Substitutions in a minibinder designed against MraZ

Target, the transcriptional regulator MraZ from the Bacteroidota/Chlorobiota group: MFNSRYECKVDAKGRLALPAKIKAAIPESNGSELYLRYGDDGCLALYTEVEFKKLYNQINSLSDRDPVLRKIKRSFFDGLVTVELDNAGRFLIPKNFMAFASIEKDAYVIGLGSYVEIWSPEKYENNVVSDQAELSELMDKYLS

Starting binder, 64 residues: DLIRRLLKPRRKSLFNQISANYDIIIAIEEDPNASGDDLARLARSKAIVKRLEGQYAFVPFLLQ

The two are predicted to dock like this:
Amino acid sequence: MFNSRYECKVDAKGRLALPAKIKAAIPESNGSELYLRYGDDGCLALYTEVEFKKLYNQINSLSDRDPVLRKIKRSFFDGLVTVELDNAGRFLIPKNFMAFASIEKDAYVIGLGSYVEIWSPEKYENNVVSDQAELSELMDKYLS
Amino acid sequence: DLIRRLLKPRRKSLFNQISANYDIIIAIEEDPNASGDDLARLARSKAIVKRLEGQYAFVPFLLQ
């Protein structure tokens, strides 16, 4: 289970070190490869193999006969890459992924339960509910 | 598959060697007082990375 927000930096070669608690939450059976994709709201999403396969199966089940569904498939796979962790838990974020998420030197790594998001700090602040009273009301509304 | 068992450890080793040379490159490029010996080492590490990245990219073709 991935949780919390971590403030991270991207180095001059485009590497991001996963926070120790995020790395520790990756199953040992997963190995050193993770799946990075263009995420919702202009972030990046990072998945274990098991969690990625769930999303992959949904996308792969879309009919190849429908032009709209083919466009969805093309966009999904265009914005997908595998990444490798080095011994220090660092992985390389490709330049087009950095550009998509507007990440330069600073990034937030966000645990979202089953997967991880990587954000520019500025975009993240525009995509979170900061007011605890507002959050409580929304949770009451949607968690019935 | 014997080929997969032989190539996965090599690909991981290549990636870690690339990463170690990135550390050398960053350290020298960020040093305002880098010596001529440091600049020669920088050039060698860049050449090593170029070679290793080519090998690393080729290994996934062999695993497919």

The site on MraZ had a basic side, with Lys13, Arg15 and Arg90, and an acidic side, with Glu33 and Glu84. Nearby lay Leu92 on a strand and Asp86 and Asn87 in a loop. The binder met this surface mainly through its first helix, with Tyr56 reaching in from the second. All structures and effects on binding described here were computed, and none was measured. Each design was compared with its parent, the best design up to that point.

The first design had threonine in place of binder Ile26, which rested against target Asp11, Ala12 and Lys13. It scored below the parent, and no reliable binding arrangement was predicted. Threonine is smaller and more polar, so it probably covered this loop less well.

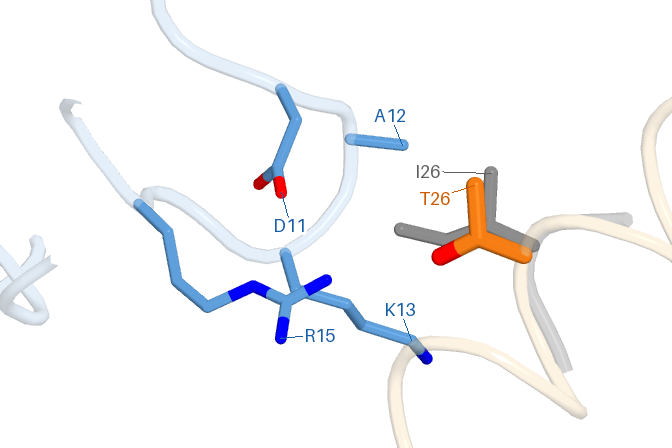
Threonine in place of Ile26 near target Asp11, Ala12, Lys13 and Arg15, with the old side chain gray, the new one orange and target residues blue. Each close-up shows one of several predicted models, with close polar atoms joined by dashes; the text counts only contacts that most of the models share.

Phenylalanine was tried in place of binder Tyr22, whose ring lay against target Lys13 and Arg15. This design scored above the parent and replaced it. The new ring kept both contacts, suggesting that the long side chains of these basic residues needed a nonpolar partner but no hydroxyl. Elsewhere, binder Lys8 gained a salt bridge to target Glu49, Phe15 reached target Leu92 and Asn16 met target Asp86. Binder Ser19 lost its hydrogen bond to target Arg90, and Ile26 its contact with Asp11.

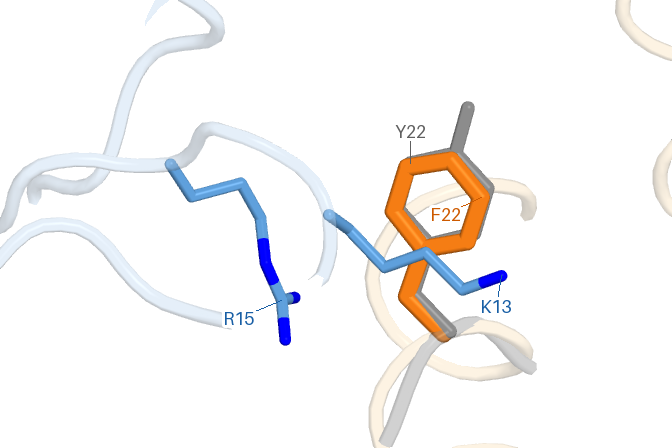
Phenylalanine in place of Tyr22, with target Lys13 and Arg15.

Binder Phe15 sat against target Glu84, Leu85, Asp86 and Leu92. With tyrosine in its place, the design scored below the parent. Tyrosine hydrogen-bonded to the backbone of Leu92 but no longer packed against that residue, and the binder's Lys8 salt bridge disappeared. The new bond may not have repaid the cost of taking a hydroxyl out of water.

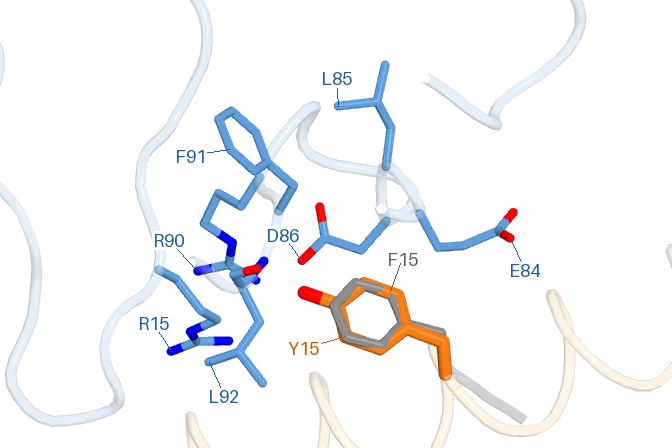
Tyrosine in place of Phe15, with target Glu84, Leu85, Asp86 and Leu92 among the residues drawn.

Aspartate went in place of binder Pro60, a second-helix residue with no consistent target contact. The substitution was expected to enhance affinity and was carried forward. Asp60 lay near the like charge of target Glu33, which did not explain the gain. Binder Arg11 formed a salt bridge with target Glu84, as it had at the start, while Lys8 lost its own with Glu49. Removing a proline, which cannot donate a backbone hydrogen bond, may have helped the helix.

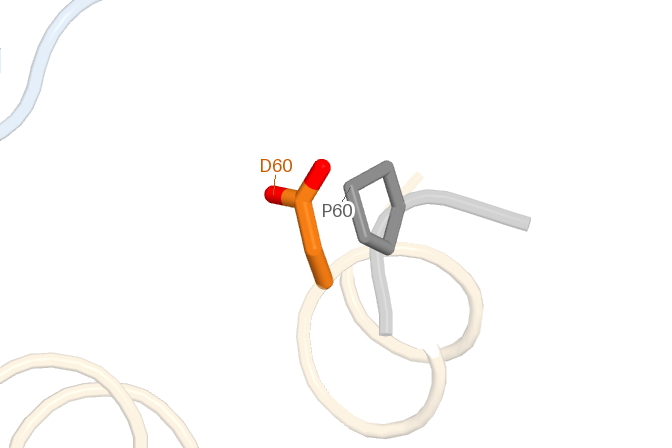
Aspartate in place of Pro60, with no target residue close enough to be drawn.

Another design put glutamine in place of binder Asp23, which formed salt bridges with target Arg15 and Arg90. It scored far below the parent, and the prediction could not settle on a complex. Glutamine is longer and uncharged, so it presumably could not hold the arginines as the carboxylate had.

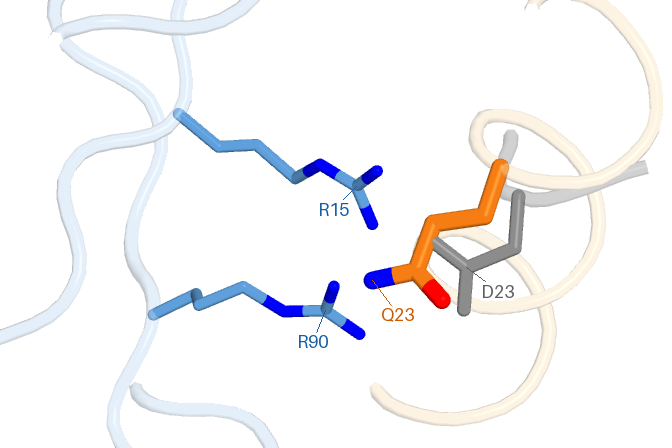
Glutamine in place of Asp23, overlaid on the parent's pose with target Arg15 and Arg90.

Methionine in place of binder Phe15 was combined with histidine in place of Ile26. In the parent, Phe15 touched target Glu84, Leu85, Asp86 and Leu92, and Ile26 touched Ala12 and Lys13. Together the substitutions were expected to reduce affinity greatly. Met15 kept its predecessor's contacts except Leu85, whereas His26 only grazed Ala12. Binder Glu29 gained a salt bridge to target Lys13, and binder Tyr56 lost its hydrogen bond to Glu84. Poorer packing at position 26 was a plausible cause, although neither substitution was tested alone.

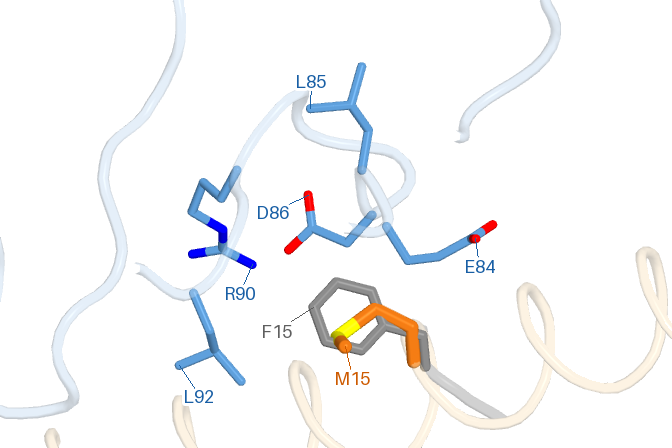
Methionine in place of Phe15, with target Glu84, Leu85, Asp86, Arg90 and Leu92.

Binder Arg11 made salt bridges with target Glu33 and Glu84. A design with asparagine in its place scored far below the parent and gave no dependable model of the complex. Short and neutral, asparagine probably lacked both the reach and the charge to engage the acidic side of the site.

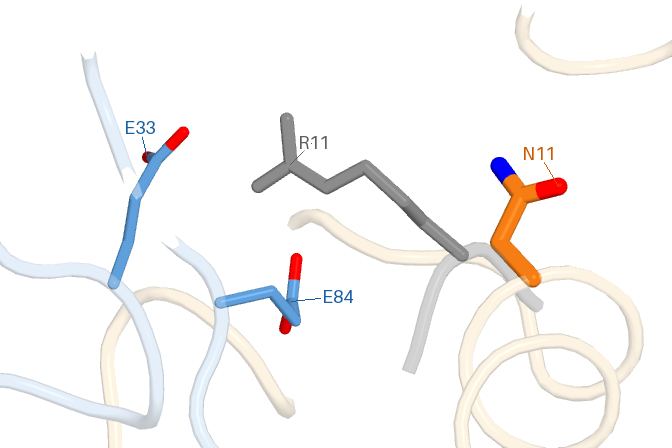
Asparagine in place of Arg11, overlaid on the parent's pose with target Glu33 and Glu84.

Glutamate was placed at binder position 27, where alanine had made no lasting contact with MraZ. The design scored about level with the parent, which was retained. Glu27 found no steady partner either, so the added charge apparently lay outside the interface.

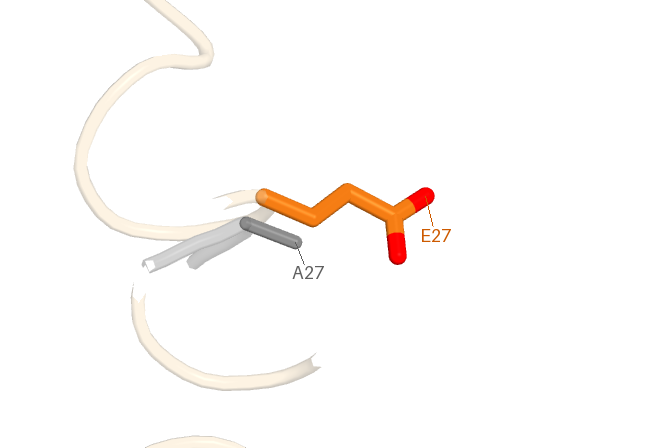
Glutamate in place of Ala27, with no target residue within drawing range.

Next came glutamate in place of binder Phe22, which in this parent lay against target Lys13, Arg15 and Leu92. The substitution was expected to reduce affinity. Glu22 touched Lys13 and formed a salt bridge with it, but left Arg15 and Leu92. Binder Phe15 also lost Leu92, while Arg11 added packing against target Glu33. Even among basic residues, a complementary charge seemed to be worth less here than nonpolar coverage.

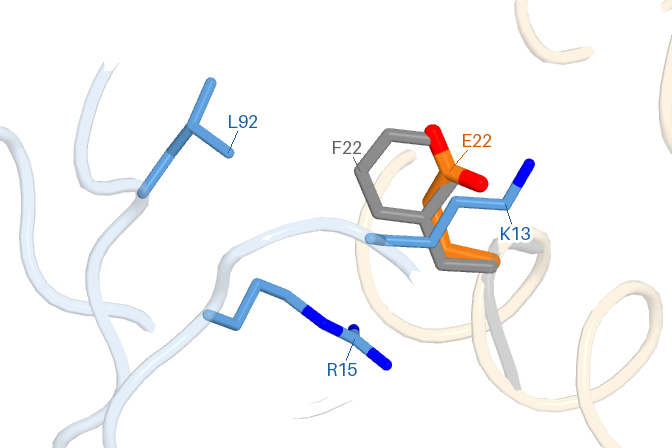
Glutamate in place of Phe22, with target Lys13, Arg15 and Leu92.

One design carried glutamine in place of both binder Phe22 and Asp23, the first packed against target Lys13, Arg15 and Leu92 and the second paired with Arg15 and Arg90. It scored far below the parent, with no trustworthy placement on the target. Gln23 alone had already produced a large drop, so the part played by Gln22 could not be judged.

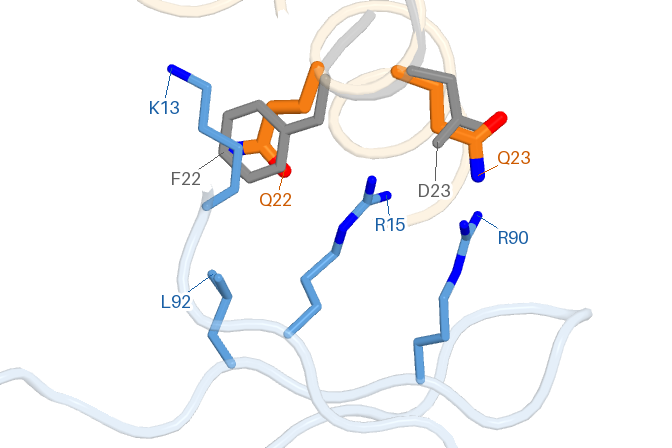
Glutamine in place of Phe22 and Asp23, overlaid on the parent's pose with target Lys13, Arg15, Arg90 and Leu92.

Asparagine was also tried in place of binder Asp23, the partner of target Arg15 and Arg90. This was expected to reduce affinity sharply, and the binder's position was again uncertain. Asparagine nearly matches aspartate in size and shape, so the lost negative charge was the likeliest reason for both this result and the one with glutamine.

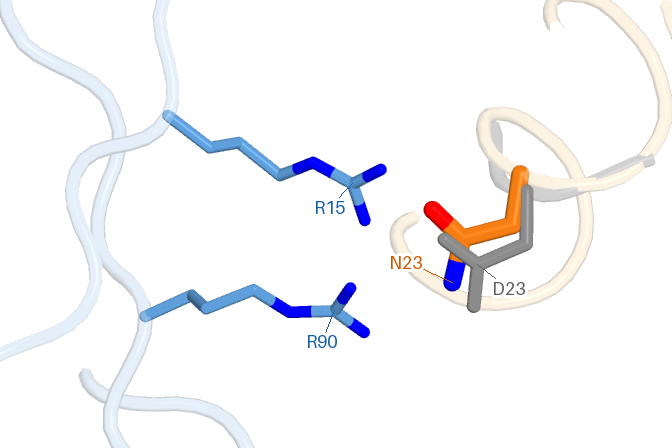
Asparagine in place of Asp23, overlaid on the parent's pose with target Arg15 and Arg90.

Methionine in place of binder Phe15 was then paired with glutamine in place of Ile25. Phe15 touched target Glu84, Leu85, Asp86 and Leu92, and Ile25 leaned on Lys13. The design scored above the parent and became the new one. Met15 again kept all but Leu85, while Gln25 stayed against Lys13 and added a hydrogen bond to it. As in the earlier methionine design, binder Glu29 paired with Lys13 and binder Tyr56 lost its hydrogen bond to Glu84. Binder Ile26 also slipped off Ala12. Polar partners for the lysine may have helped, but the gain could not be assigned to either substitution. Since Met15 was tolerated here, His26 looked the likelier cause of the earlier drop.

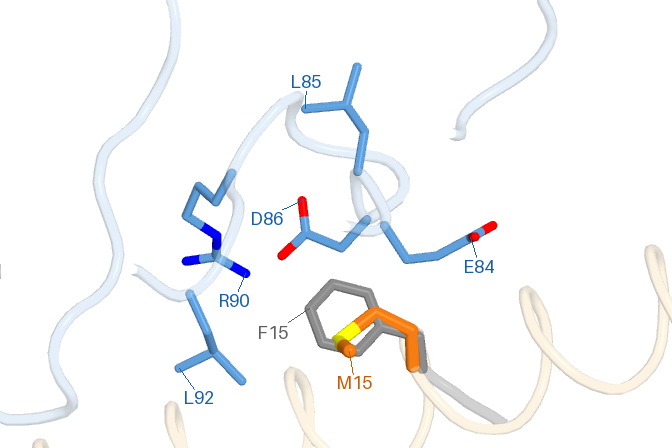
Methionine in place of Phe15, shown beside target Glu84, Leu85, Asp86, Arg90 and Leu92.

Arginine was tried in place of binder Met15, which nestled against target Glu84, Asp86 and Leu92. The result scored far below the parent. The binder adopted a different pose, in which its arginine hydrogen-bonded to target Asn60, formed a salt bridge with Asp64, touched Phe77 and came near the like charge of Lys73. Despite the acidic residues around it, the original spot apparently suited a nonpolar side chain better.

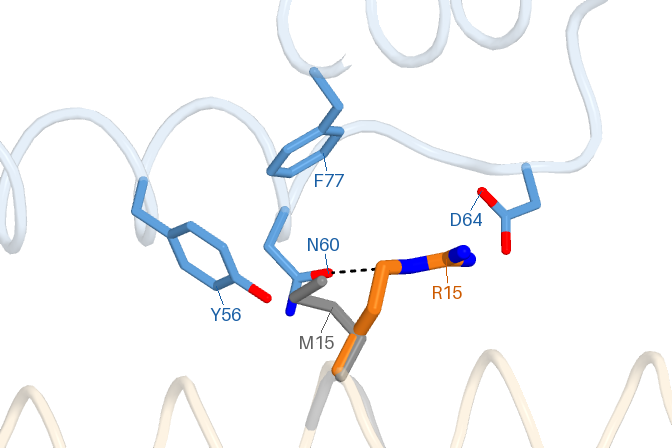
Arginine in place of Met15, with the old binder laid onto the new pose near target Tyr56, Asn60, Asp64 and Phe77.

Phenylalanine in place of binder Met15 came together with serine in place of Asn16. Met15 touched target Glu84, Asp86 and Leu92, while Asn16 lay against Asp86 and Asn87 and hydrogen-bonded to the latter's side chain and backbone. The pair was expected to reduce affinity greatly, and no convincing complex emerged. Earlier parents had accommodated Phe15, so suspicion fell on serine, perhaps too short to keep those hydrogen bonds, though its effect was not isolated.

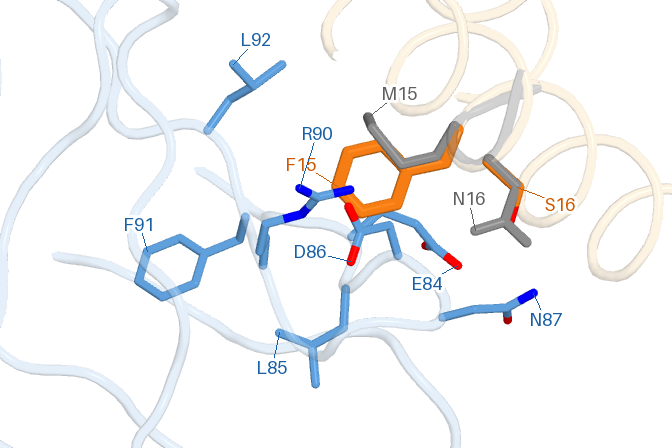
Phenylalanine in place of Met15 and serine in place of Asn16, overlaid on the parent's pose near target Glu84, Asp86, Asn87 and Leu92.

Leucine went in place of binder Phe22, which covered target Lys13, Arg15 and Leu92. Predicted affinity was essentially unchanged, and the parent stayed. Leu22 kept Lys13 and Arg15 without reaching Leu92, suggesting that nonpolar packing on the basic residues mattered more than an aromatic ring.

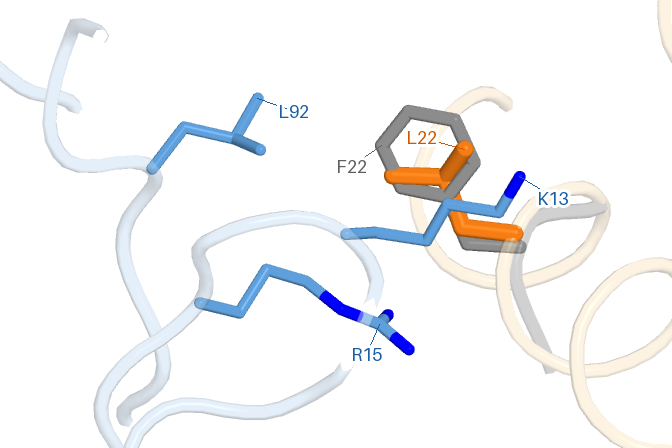
Leucine in place of Phe22, with target Lys13, Arg15 and Leu92.

Tyrosine in place of binder Lys12 was combined with arginine in place of Asn16. Lys12 touched target Ser32, and Asn16 lay on Asp86 and Asn87, hydrogen-bonding to the latter. This design scored far below the parent and could not be placed on MraZ with confidence. Either bulky side chain might have crowded the interface, although losing Asn16 was common to this drop and the one with serine.

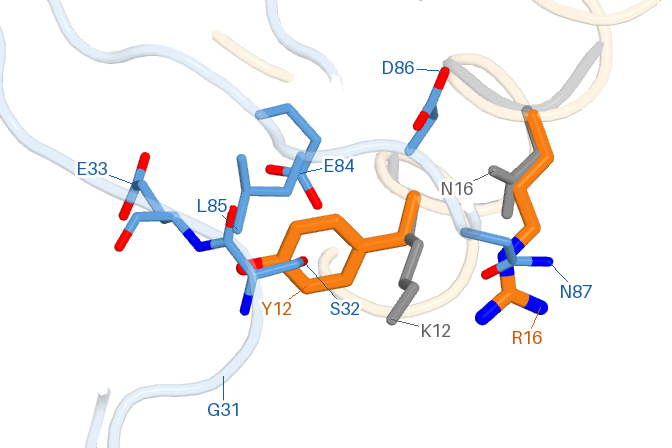
Arginine in place of Asn16 and tyrosine in place of Lys12, overlaid on the parent's pose near target Ser32, Glu33, Asp86 and Asn87.

The best design overall carried Met15, Phe22, Gln25 and Asp60. It scored far above the starting binder, and its interface was predicted with confidence.

Final binder: DLIRRLLKPRRKSLMNQISANFDIQIAIEEDPNASGDDLARLARSKAIVKRLEGQYAFVDFLLQ

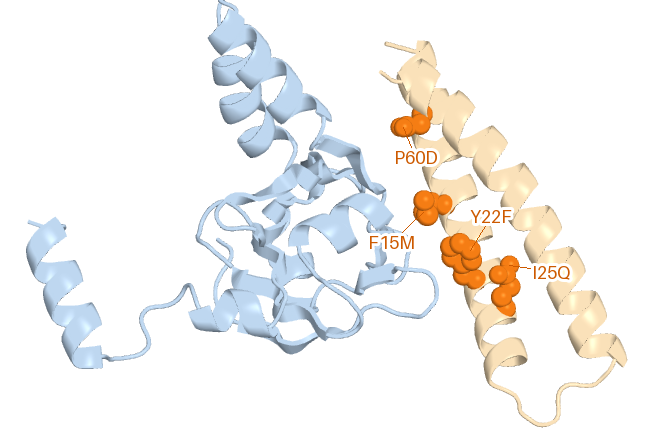
The whole final complex, with the target pale blue, the binder pale orange and side chains that differ from the start as orange spheres.

The predictions favored a binder that met each side of the MraZ site with the opposite charge: Arg11 for target Glu33 and Glu84, and Asp23 for target Arg15 and Arg90. Between these anchors they favored nonpolar side chains, with methionine or phenylalanine at binder position 15 against target Glu84, Asp86 and Leu92, and phenylalanine or leucine at 22 against Lys13 and Arg15. Isoleucine was preferred at 26, beside the target's Lys13 loop. Binder Asn16 appeared important for hydrogen bonding to target Asn87, and Gln25 and Glu29 gave Lys13 polar partners, though none of these was tested alone. Aspartate was favored over proline at binder position 60 for reasons the contacts left open. The substitutions to avoid, on these predictions, were neutral amides at 11 or 23, tyrosine or arginine at 15, tyrosine or glutamate at 22, and threonine or probably histidine at 26.